Researcher: The target is an ArsC/Spx/MgsR family protein from Lactococcus petauri.
Target sequence: MIKVYIRIGCTSCYNTIDWFEKYKIKIKIIDINDITKRDLITALSYTTNGTRDLVKQRNRVTNKSRNKLKLLNEMNFNEGLCYLKSNTDILRSPIVLDKEKIVVGYNRDELRMFLSPEYKKCIIH
Starting antibody Fv, heavy then light, each chain numbered sequentially: VH: EVQLVESGGGLVQPGGSLRLSCAASGFTVSDYRIHWVRQAPGKGLEWVASIATSLGTISYADSVKGRFTISADTSKNTAYLQMNSLRAEDTAVYYCARQPLPYYSDKPIDYWGQGTLVTVSS VL: DIQMTQSPSSLSASVGDRVTITCRASQSIYYYLAWYQQKPGKAPKLLIYSADTLQSGVPSRFSGSRSGTDFTLTISSLQPEDFATYYCQQYFLTINTFGQGTKVEIK

Here is the predicted structure of the unmutated complex.
Amino acid sequence: MIKVYIRIGCTSCYNTIDWFEKYKIKIKIIDINDITKRDLITALSYTTNGTRDLVKQRNRVTNKSRNKLKLLNEMNFNEGLCYLKSNTDILRSPIVLDKEKIVVGYNRDELRMFLSPEYKKCIIH
Amino acid sequence: EVQLVESGGGLVQPGGSLRLSCAASGFTVSDYRIHWVRQAPGKGLEWVASIATSLGTISYADSVKGRFTISADTSKNTAYLQMNSLRAEDTAVYYCARQPLPYYSDKPIDYWGQGTLVTVSS
Amino acid sequence: DIQMTQSPSSLSASVGDRVTITCRASQSIYYYLAWYQQKPGKAPKLLIYSADTLQSGVPSRFSGSRSGTDFTLTISSLQPEDFATYYCQQYFLTINTFGQGTKVEIK
């Protein structure tokens, strides 16, 4: 099951959903604030750079969010996981997640991984 | 058998407070999103608030933000609505309702209680 | 916030008639639209969810459809027990909105 974590008012989120609808790919749309610790762990396991790949850039956020990002950098894995679950406002959106792969943000090139069994074979494992 | 039983309604003066309870049976409150939905006499349905304790999310309608607080006690399998600073326009039947969590279903509210009447009047 | 504009506010129809009720969302809610039936003095009952999926135990004369942000509940052949008020509900994400309701009366 492909999960698409979104927030209201997010243009990239709507573009991503519309892309899946265009290609008639079934997805489950979930409020990003409802993201579970289990899915955060799964998402992190697919990233190259850990939490850095899942959170907003420091130079593009409010001072409150910038402080949250600074604190996150000083935490161990378990502390950081709990912190993200309690501070979902710092997560990037959309987050597209299935059993095998992740796409963060609206990225048509990466989304094509959901079209071809050959791309799925390269990513499965 | 799934049941939702609301209680705590009654007559209250403007500016007063009430706490509504929603006792659940036949399911575990923490496995669902619990909603409060109200209906003023002769009027339509108005969503008020929701809580998903397992997901840690709470949401409110703009009309009640800052005045109402939704909560749950999972050990008692009960949800609550604390209503403060009540106004005449808060007069309604208040329904407790449940919704499957998004990971398991695309369903909205699938079961409703019978409601409890709140009357805000001098 | 997402507004739901439901129409008509009331209608009169005869047993056997095809009845159509519409809701329009002020923005995209995708397929996250439900239809409820409410009889006087009773809690609402779920009829349709995900825009077009029939709830278990609901008669097949009820159906739903979606075209963009426009949603339709259809009763193909109105029965005496279908006198009620019908509400649409958007449930896109965690904020919910009901339509104003449509009262269906028999003539």
All structures here are computed, and each binding effect reflects how a structure prediction model rates that variant's interface; nothing is measured. Step 1 is heavy Leu55Asp, in CDR-H2. What does it do to the starting template?

Modeller: The predicted effect is strongly negative, so the template stays as it is. In the template, heavy Leu55 rests against target Asp34, at the start of a helix, and its backbone hydrogen-bonds to target Lys85. With Asp there, the model finds no reliable placement for the variant, so its contacts can't be read. A likely reason is charge: the replacement sets a second acid beside Asp34, and like charges repel.

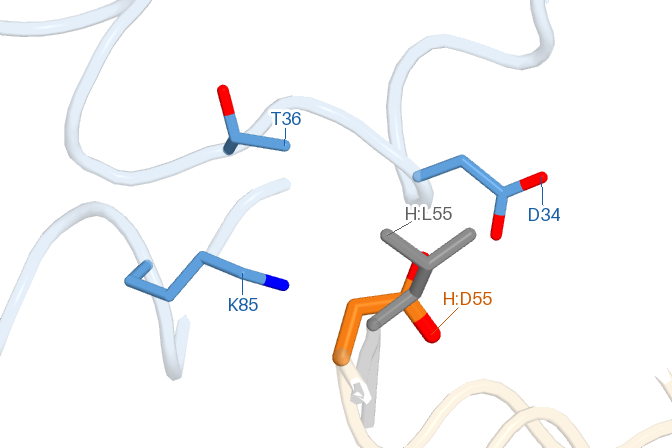
Heavy Leu55Asp laid onto the earlier pose, with the old side chain in gray, the new one in orange and target residues Asp34, Thr36 and Lys85 in blue. In every panel, a dashed line is a polar contact in that particular model; some don't hold up in repeat predictions, and the text doesn't count them.

Researcher: Step 2 moves to CDR-H3, with heavy Ser105Trp. The serine sits at the edge of the interface, near target Lys28. What does the much larger side chain do?

Modeller: It is strongly negative by prediction, and the serine stays. Ser105 makes only slight contact with Lys28, and Trp105 makes no lasting contact with the target at all. The notable loss is next door, where heavy Asp106 gives up its salt bridge with Lys28. Heavy Tyr103 gains a backbone hydrogen bond to the same lysine, but that doesn't rescue the score. Perhaps the bulk of tryptophan disturbs its neighbours in the loop.

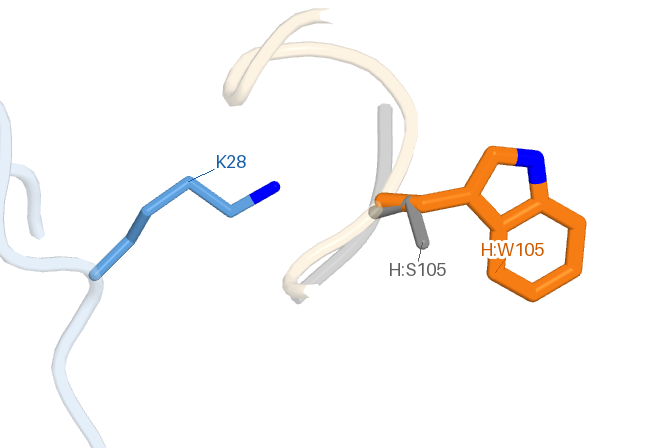
Heavy Ser105Trp beside target residue Lys28.

Researcher: Step 3 is on the light chain: Thr94Asn, in CDR-L3. Thr94 lies against target Asp31, at the end of a strand, and hydrogen-bonds to it. Does asparagine serve as well?

Modeller: Here the predicted effect is positive, and Thr94Asn joins the template. Asn94 still lies against Asp31, but its hydrogen bond now goes to target Asp34. Both side chains are polar and uncharged, so neither repels the acids. Asparagine is a little longer, which may be what lets it reach Asp34.

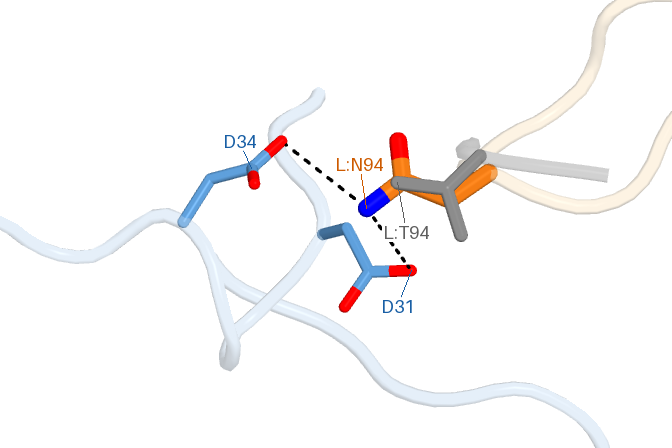
Light Thr94Asn near target residues Asp31 and Asp34.

Researcher: Step 4 takes the template with light Asn94 and tries heavy Arg33Tyr, in CDR-H1. The arginine forms a salt bridge with target Asp34. Can tyrosine stand in?

Modeller: Not according to the model: the effect is strongly negative, and Arg33 is kept. Tyr33 still reaches Asp34, but with a hydrogen bond in place of the salt bridge. Elsewhere, heavy Thr57 loses its contact with target Asn33, light Tyr30 its hydrogen bond to the backbone of target Tyr14, and light Leu93 its contact with target Arg7. The simplest inference is that this acid wants a positive charge opposite it, which tyrosine lacks.

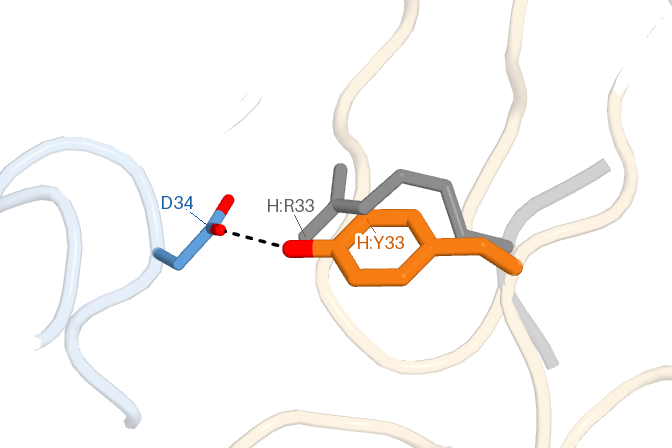
Heavy Arg33Tyr facing target residue Asp34.

Researcher: Step 5 is light Tyr32Asn, in CDR-L1. In the template the tyrosine lies against target Ile29, in a strand. What follows when a small polar group replaces the ring?

Modeller: A plainly negative predicted effect, so Tyr32 remains. Asn32 keeps no lasting contact with the target, and the cover over Ile29 from this position is gone. That suits ordinary chemistry: a greasy isoleucine is better matched by a broad aromatic ring than by a short polar amide.

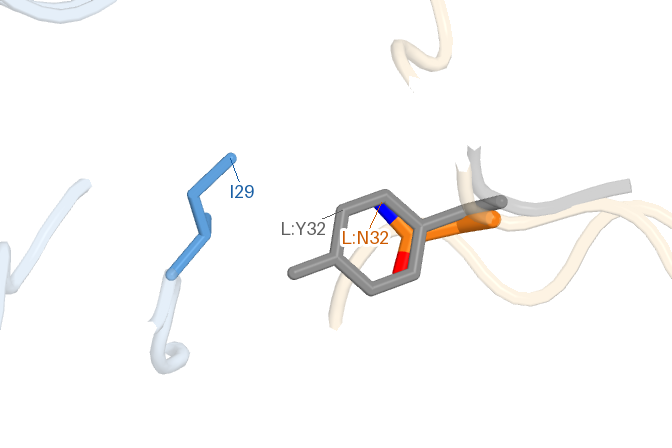
Light Tyr32Asn near target residue Ile29.

Researcher: Step 6 returns to CDR-H2 with heavy Leu55Val. This replacement stays hydrophobic and is only slightly smaller. How does it compare?

Modeller: The predicted effect is strongly negative again, and Leu55 stays. Yet the direct contacts survive: Val55 still touches target Asp34, and its backbone still hydrogen-bonds to target Lys85. The changes lie further off. Heavy Tyr103 loses its contact and hydrogen bond with target Tyr5, while light Tyr31 and Tyr32 gain hydrogen bonds to the backbones of target Ile27 and Ile29. These contacts don't account for so large a drop; valine's smaller size may matter, but that is a guess.

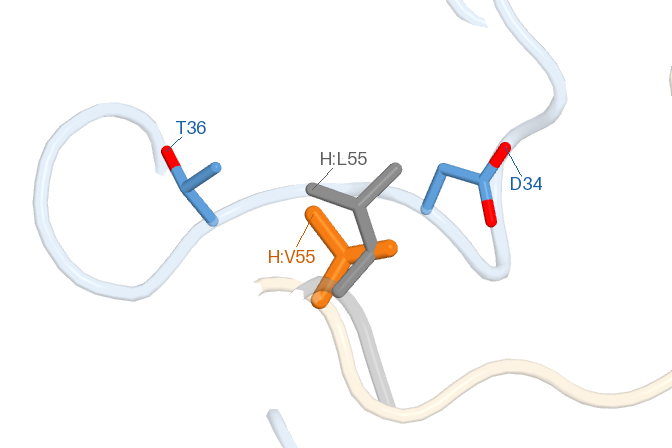
Heavy Leu55Val near target residues Asp34 and Thr36.

Researcher: Step 7 is heavy Tyr103Glu, in CDR-H3. The tyrosine touches target Lys3, Tyr5, Ile30 and Thr36, and hydrogen-bonds to Tyr5 and to the backbone of Asp34. What happens when it becomes an acid?

Modeller: The predicted effect is close to neutral, and the template is unchanged. That is surprising, because Glu103 keeps only slight contact with Lys3, Lys28 and Thr36. On the light chain, Tyr30 moves against target Ile29, while Tyr31 and Tyr32 gain hydrogen bonds to the backbones of Ile27 and Ile29. Those gains may offset the loss, but the contacts alone don't settle it.

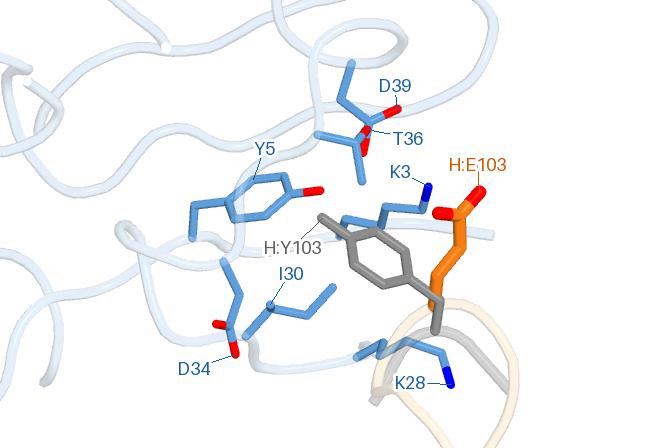
Heavy Tyr103Glu among target residues Lys3, Tyr5, Lys28, Ile30, Asp34, Thr36 and Asp39.

Researcher: Step 8 is light Tyr30Met, in CDR-L1. Tyr30 sits against target Ile17, in a helix, with hydrogen bonds to Asp18 and to the backbone of Tyr14. Does methionine hold this place?

Modeller: About equally well: the predicted effect is neutral, and Tyr30 is retained. Met30 gives up both hydrogen bonds but stays against Ile17 and adds contact with target Ile29. Around it, light Arg66 loses its salt bridge with target Glu21, and heavy Thr57 gains a hydrogen bond to the backbone of target Asn33. A flexible hydrophobic chain plausibly suits the two isoleucines well enough to make up for the lost polar contacts.

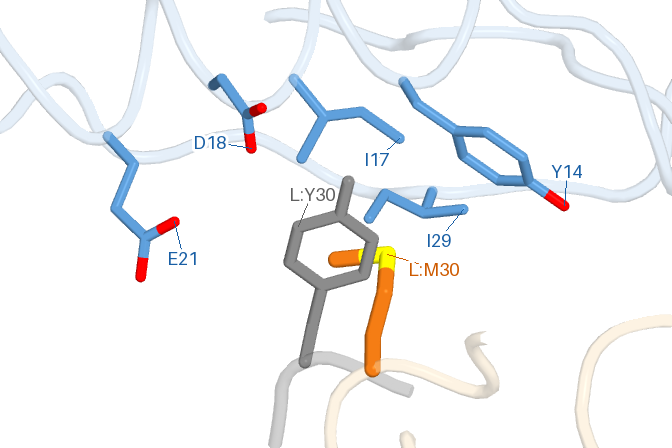
Light Tyr30Met near target residues Tyr14, Ile17, Asp18, Glu21 and Ile29.

Researcher: Step 9 is heavy Thr57Leu, in CDR-H2. The threonine touches target Asn33 and Asp34 and hydrogen-bonds to Asp34. What does a purely hydrophobic side chain do there?

Modeller: The model predicts a strongly negative effect, so Thr57 stays. Leu57 still touches both residues, but it cannot hydrogen-bond to Asp34 through its side chain. Heavy Leu55 also loses its backbone hydrogen bond to target Lys85, and heavy Tyr103 turns from target Tyr5 towards Arg38. The likeliest reason is polarity: an acid is poorly served by a greasy neighbour that offers it no hydrogen bond.

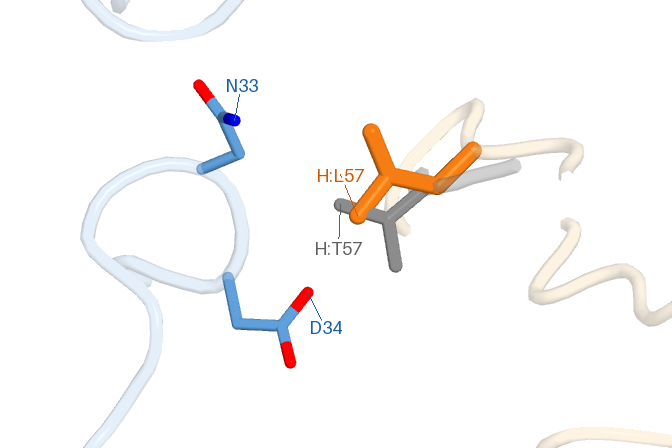
Heavy Thr57Leu near target residues Asn33 and Asp34.

Researcher: Step 10 goes back to light position 30 with Tyr30Phe, which removes only the hydroxyl. Is that group needed?

Modeller: Apparently not, since the predicted effect is neutral; the template keeps its tyrosine all the same. Phe30 loses the hydrogen bonds to target Asp18 and the Tyr14 backbone, but lies against Tyr14 and Ile17. The salt bridge between light Arg66 and target Glu21 goes missing here too. Like methionine, phenylalanine is hydrophobic, so contact with Ile17 seems to be enough at this position.

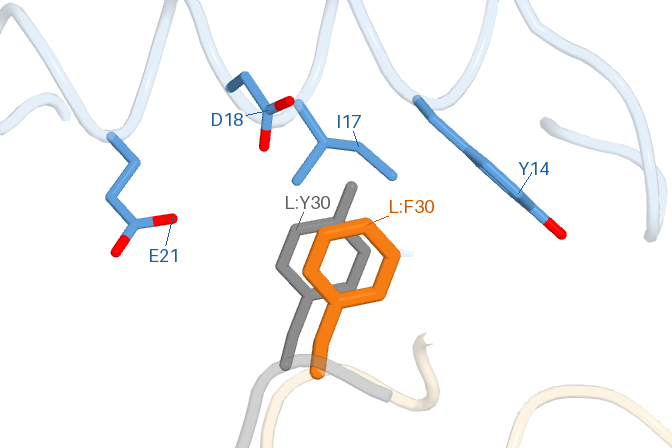
Light Tyr30Phe near target residues Tyr14, Ile17, Asp18 and Glu21.

Researcher: Step 11 is light Ile95Leu, in CDR-L3. It swaps one hydrophobic side chain for another of the same size. Does the model register it?

Modeller: Hardly: the predicted effect is neutral, and Ile95 stays. Neither side chain makes lasting contact with the target, and no other contact changes. With size and polarity both preserved, there is little here for the interface to notice.

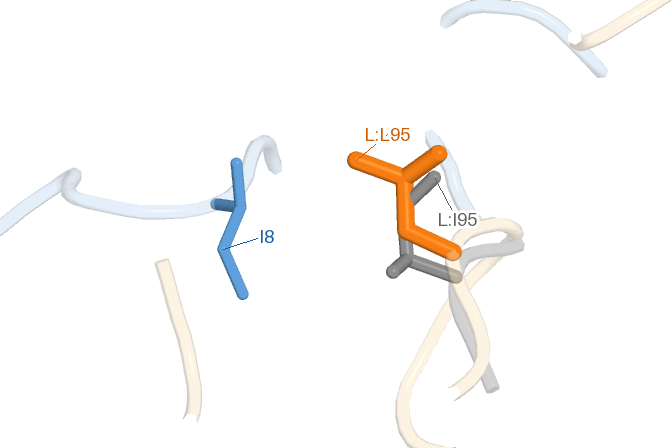
Light Ile95Leu, with target residue Ile8 drawn.

Researcher: Step 12 is heavy Pro102Asp, in CDR-H3. Pro102 touches target Ile30, and its backbone hydrogen-bonds to target Lys28. Does an acid fit beside that lysine?

Modeller: The predicted effect is plainly negative, and Pro102 remains. Opposite charges might be expected to attract, yet Asp102 makes no lasting contact with the target. Heavy Tyr103 also loses its contacts with target Tyr5 and Ile30. Some contacts appear elsewhere, including light Tyr30 against Ile29, but they don't compensate. Aspartate's side chain may simply be too short to be useful here.

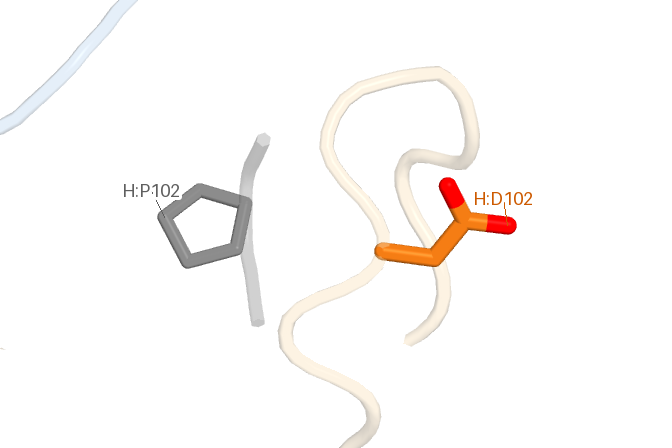
Heavy Pro102Asp, with the old binder laid onto the new pose and no target residue close enough to be drawn.

Researcher: Step 13 is heavy Val29Ile, in CDR-H1, which adds a little hydrophobic bulk. What changes?

Modeller: Very little, with a neutral predicted effect, and Val29 is kept. Neither side chain has lasting contact with the target. The one recorded difference is distant: light Tyr30 loses its hydrogen bond to the backbone of target Tyr14. The replacement is small and conservative, which fits the result.

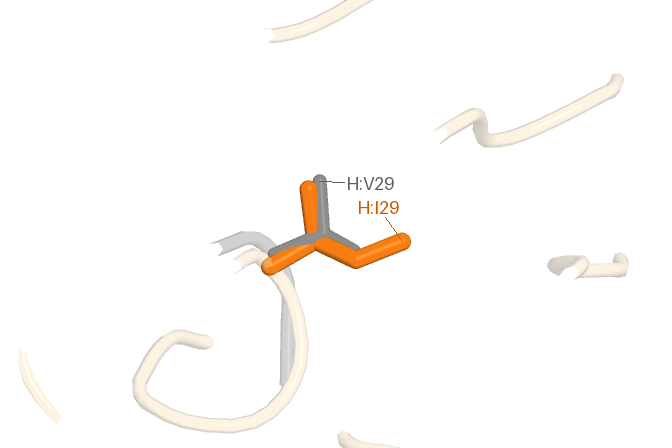
Heavy Val29Ile, with no target residue close enough to be drawn.

Researcher: Step 14 tests heavy Arg33 once more, this time as Arg33Asn. Asparagine is polar but shorter and uncharged. Does it keep hold of target Asp34?

Modeller: No, and the predicted effect is strongly negative, so the arginine stays. Asn33 has no lasting contact with the target, and the salt bridge is lost. Contacts from heavy Thr57 to Asn33, Pro102 to Ile30 and Tyr103 to Tyr5 on the target go as well. As with tyrosine, the missing positive charge is the plainest explanation.

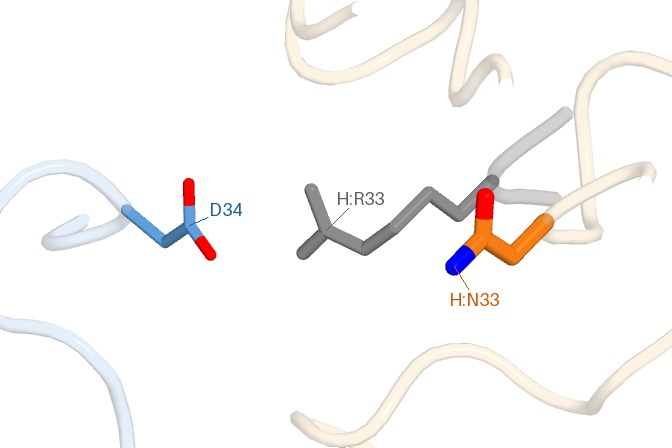
Heavy Arg33Asn facing target residue Asp34.

Researcher: Step 15 is light Leu93Pro, in CDR-L3. The leucine touches target Ile6, Arg7, Ile8 and Asp31. Can proline cover the same patch?

Modeller: Only in part, and the predicted effect is plainly negative; Leu93 stays. Pro93 still touches Ile6, Ile8 and Asp31 but loses Arg7, and heavy Tyr103 loses its contact with target Tyr5. Proline is smaller and more rigid, which may make it a poorer cover, though the contact losses look modest for this result.

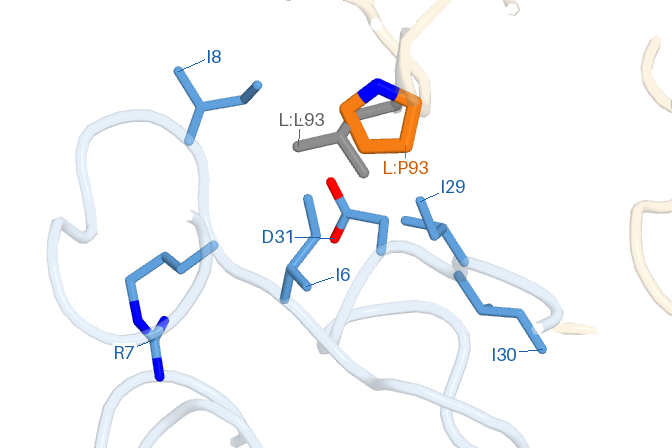
Light Leu93Pro among target residues Ile6, Arg7, Ile8, Ile29, Ile30 and Asp31.

Researcher: Step 16 is heavy Pro102Arg, on the template that still differs from the start only by light Asn94. This puts a positive charge near target Lys28. What is the result?

Modeller: The predicted effect is positive, and Pro102Arg is carried forward. Arg102 keeps the backbone hydrogen bond to Lys28, lies against that residue, and adds a side-chain hydrogen bond to the backbone of target Ile29. Light Tyr30 gives up its hydrogen bonds to Tyr14 and Asp18 but now touches Ile27 and Ile29. Arginine's long polar side chain probably helps it reach the strand, and this seems to outweigh any repulsion from the lysine.

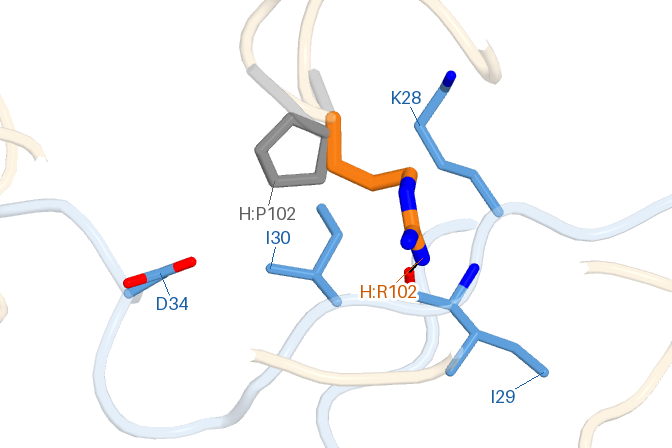
Heavy Pro102Arg near target residues Lys28, Ile29, Ile30 and Asp34.

Researcher: Which design is the overall best, and how does it compare with the start?

Modeller: It is the one carrying light Thr94Asn + heavy Pro102Arg, and its predicted effect relative to the start is strongly positive. Whether it really binds is unknown.
Final antibody Fv, heavy then light: VH: EVQLVESGGGLVQPGGSLRLSCAASGFTVSDYRIHWVRQAPGKGLEWVASIATSLGTISYADSVKGRFTISADTSKNTAYLQMNSLRAEDTAVYYCARQPLRYYSDKPIDYWGQGTLVTVSS VL: DIQMTQSPSSLSASVGDRVTITCRASQSIYYYLAWYQQKPGKAPKLLIYSADTLQSGVPSRFSGSRSGTDFTLTISSLQPEDFATYYCQQYFLNINTFGQGTKVEIK

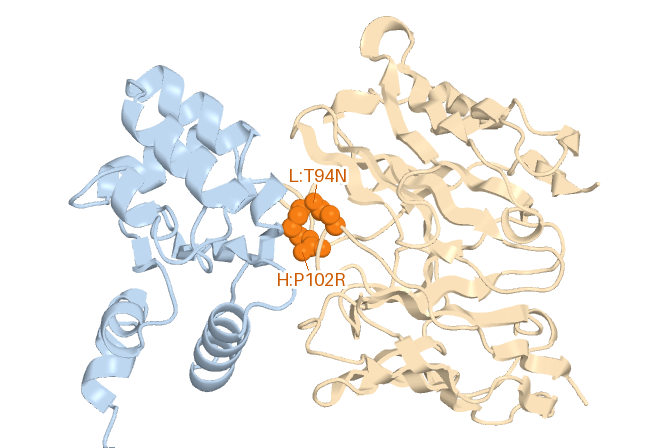
The whole final complex, with the target in pale blue, the binder in pale orange and the side chains that differ from the start as orange spheres.

Researcher: What, then, does this target want from a binder?

Modeller: The predictions favor a binder that answers the acids around target Asp34 and covers the isoleucines beside them. Heavy position 33 calls for arginine: tyrosine and asparagine both fare far worse, even though tyrosine keeps a hydrogen bond. Heavy position 57 favors threonine, which can hydrogen-bond to Asp34, over leucine. Light position 94 favors asparagine over threonine. Heavy position 55 favors leucine; aspartate and valine both do badly, and the valine result lacks a clear explanation.

Along the strand from Lys28 to Asp31, heavy position 102 favors a long polar arginine over proline, and aspartate is best avoided. Light position 32 wants an aromatic ring against Ile29 rather than asparagine, and light position 93 prefers leucine to proline. Tryptophan at heavy position 105 is also worth avoiding, since the neighbouring Asp106 loses its salt bridge with Lys28 when it is present.

Other places are more forgiving. Light position 30 accepts tyrosine, phenylalanine or methionine, so hydrophobic contact appears to matter more there than the hydroxyl. Heavy Tyr103 tolerates glutamate for reasons the contacts leave open. Conservative replacements at heavy position 29 and light position 95 make no real difference. The tests at these four positions all precede heavy Arg102, so their tolerance in the final design is an assumption.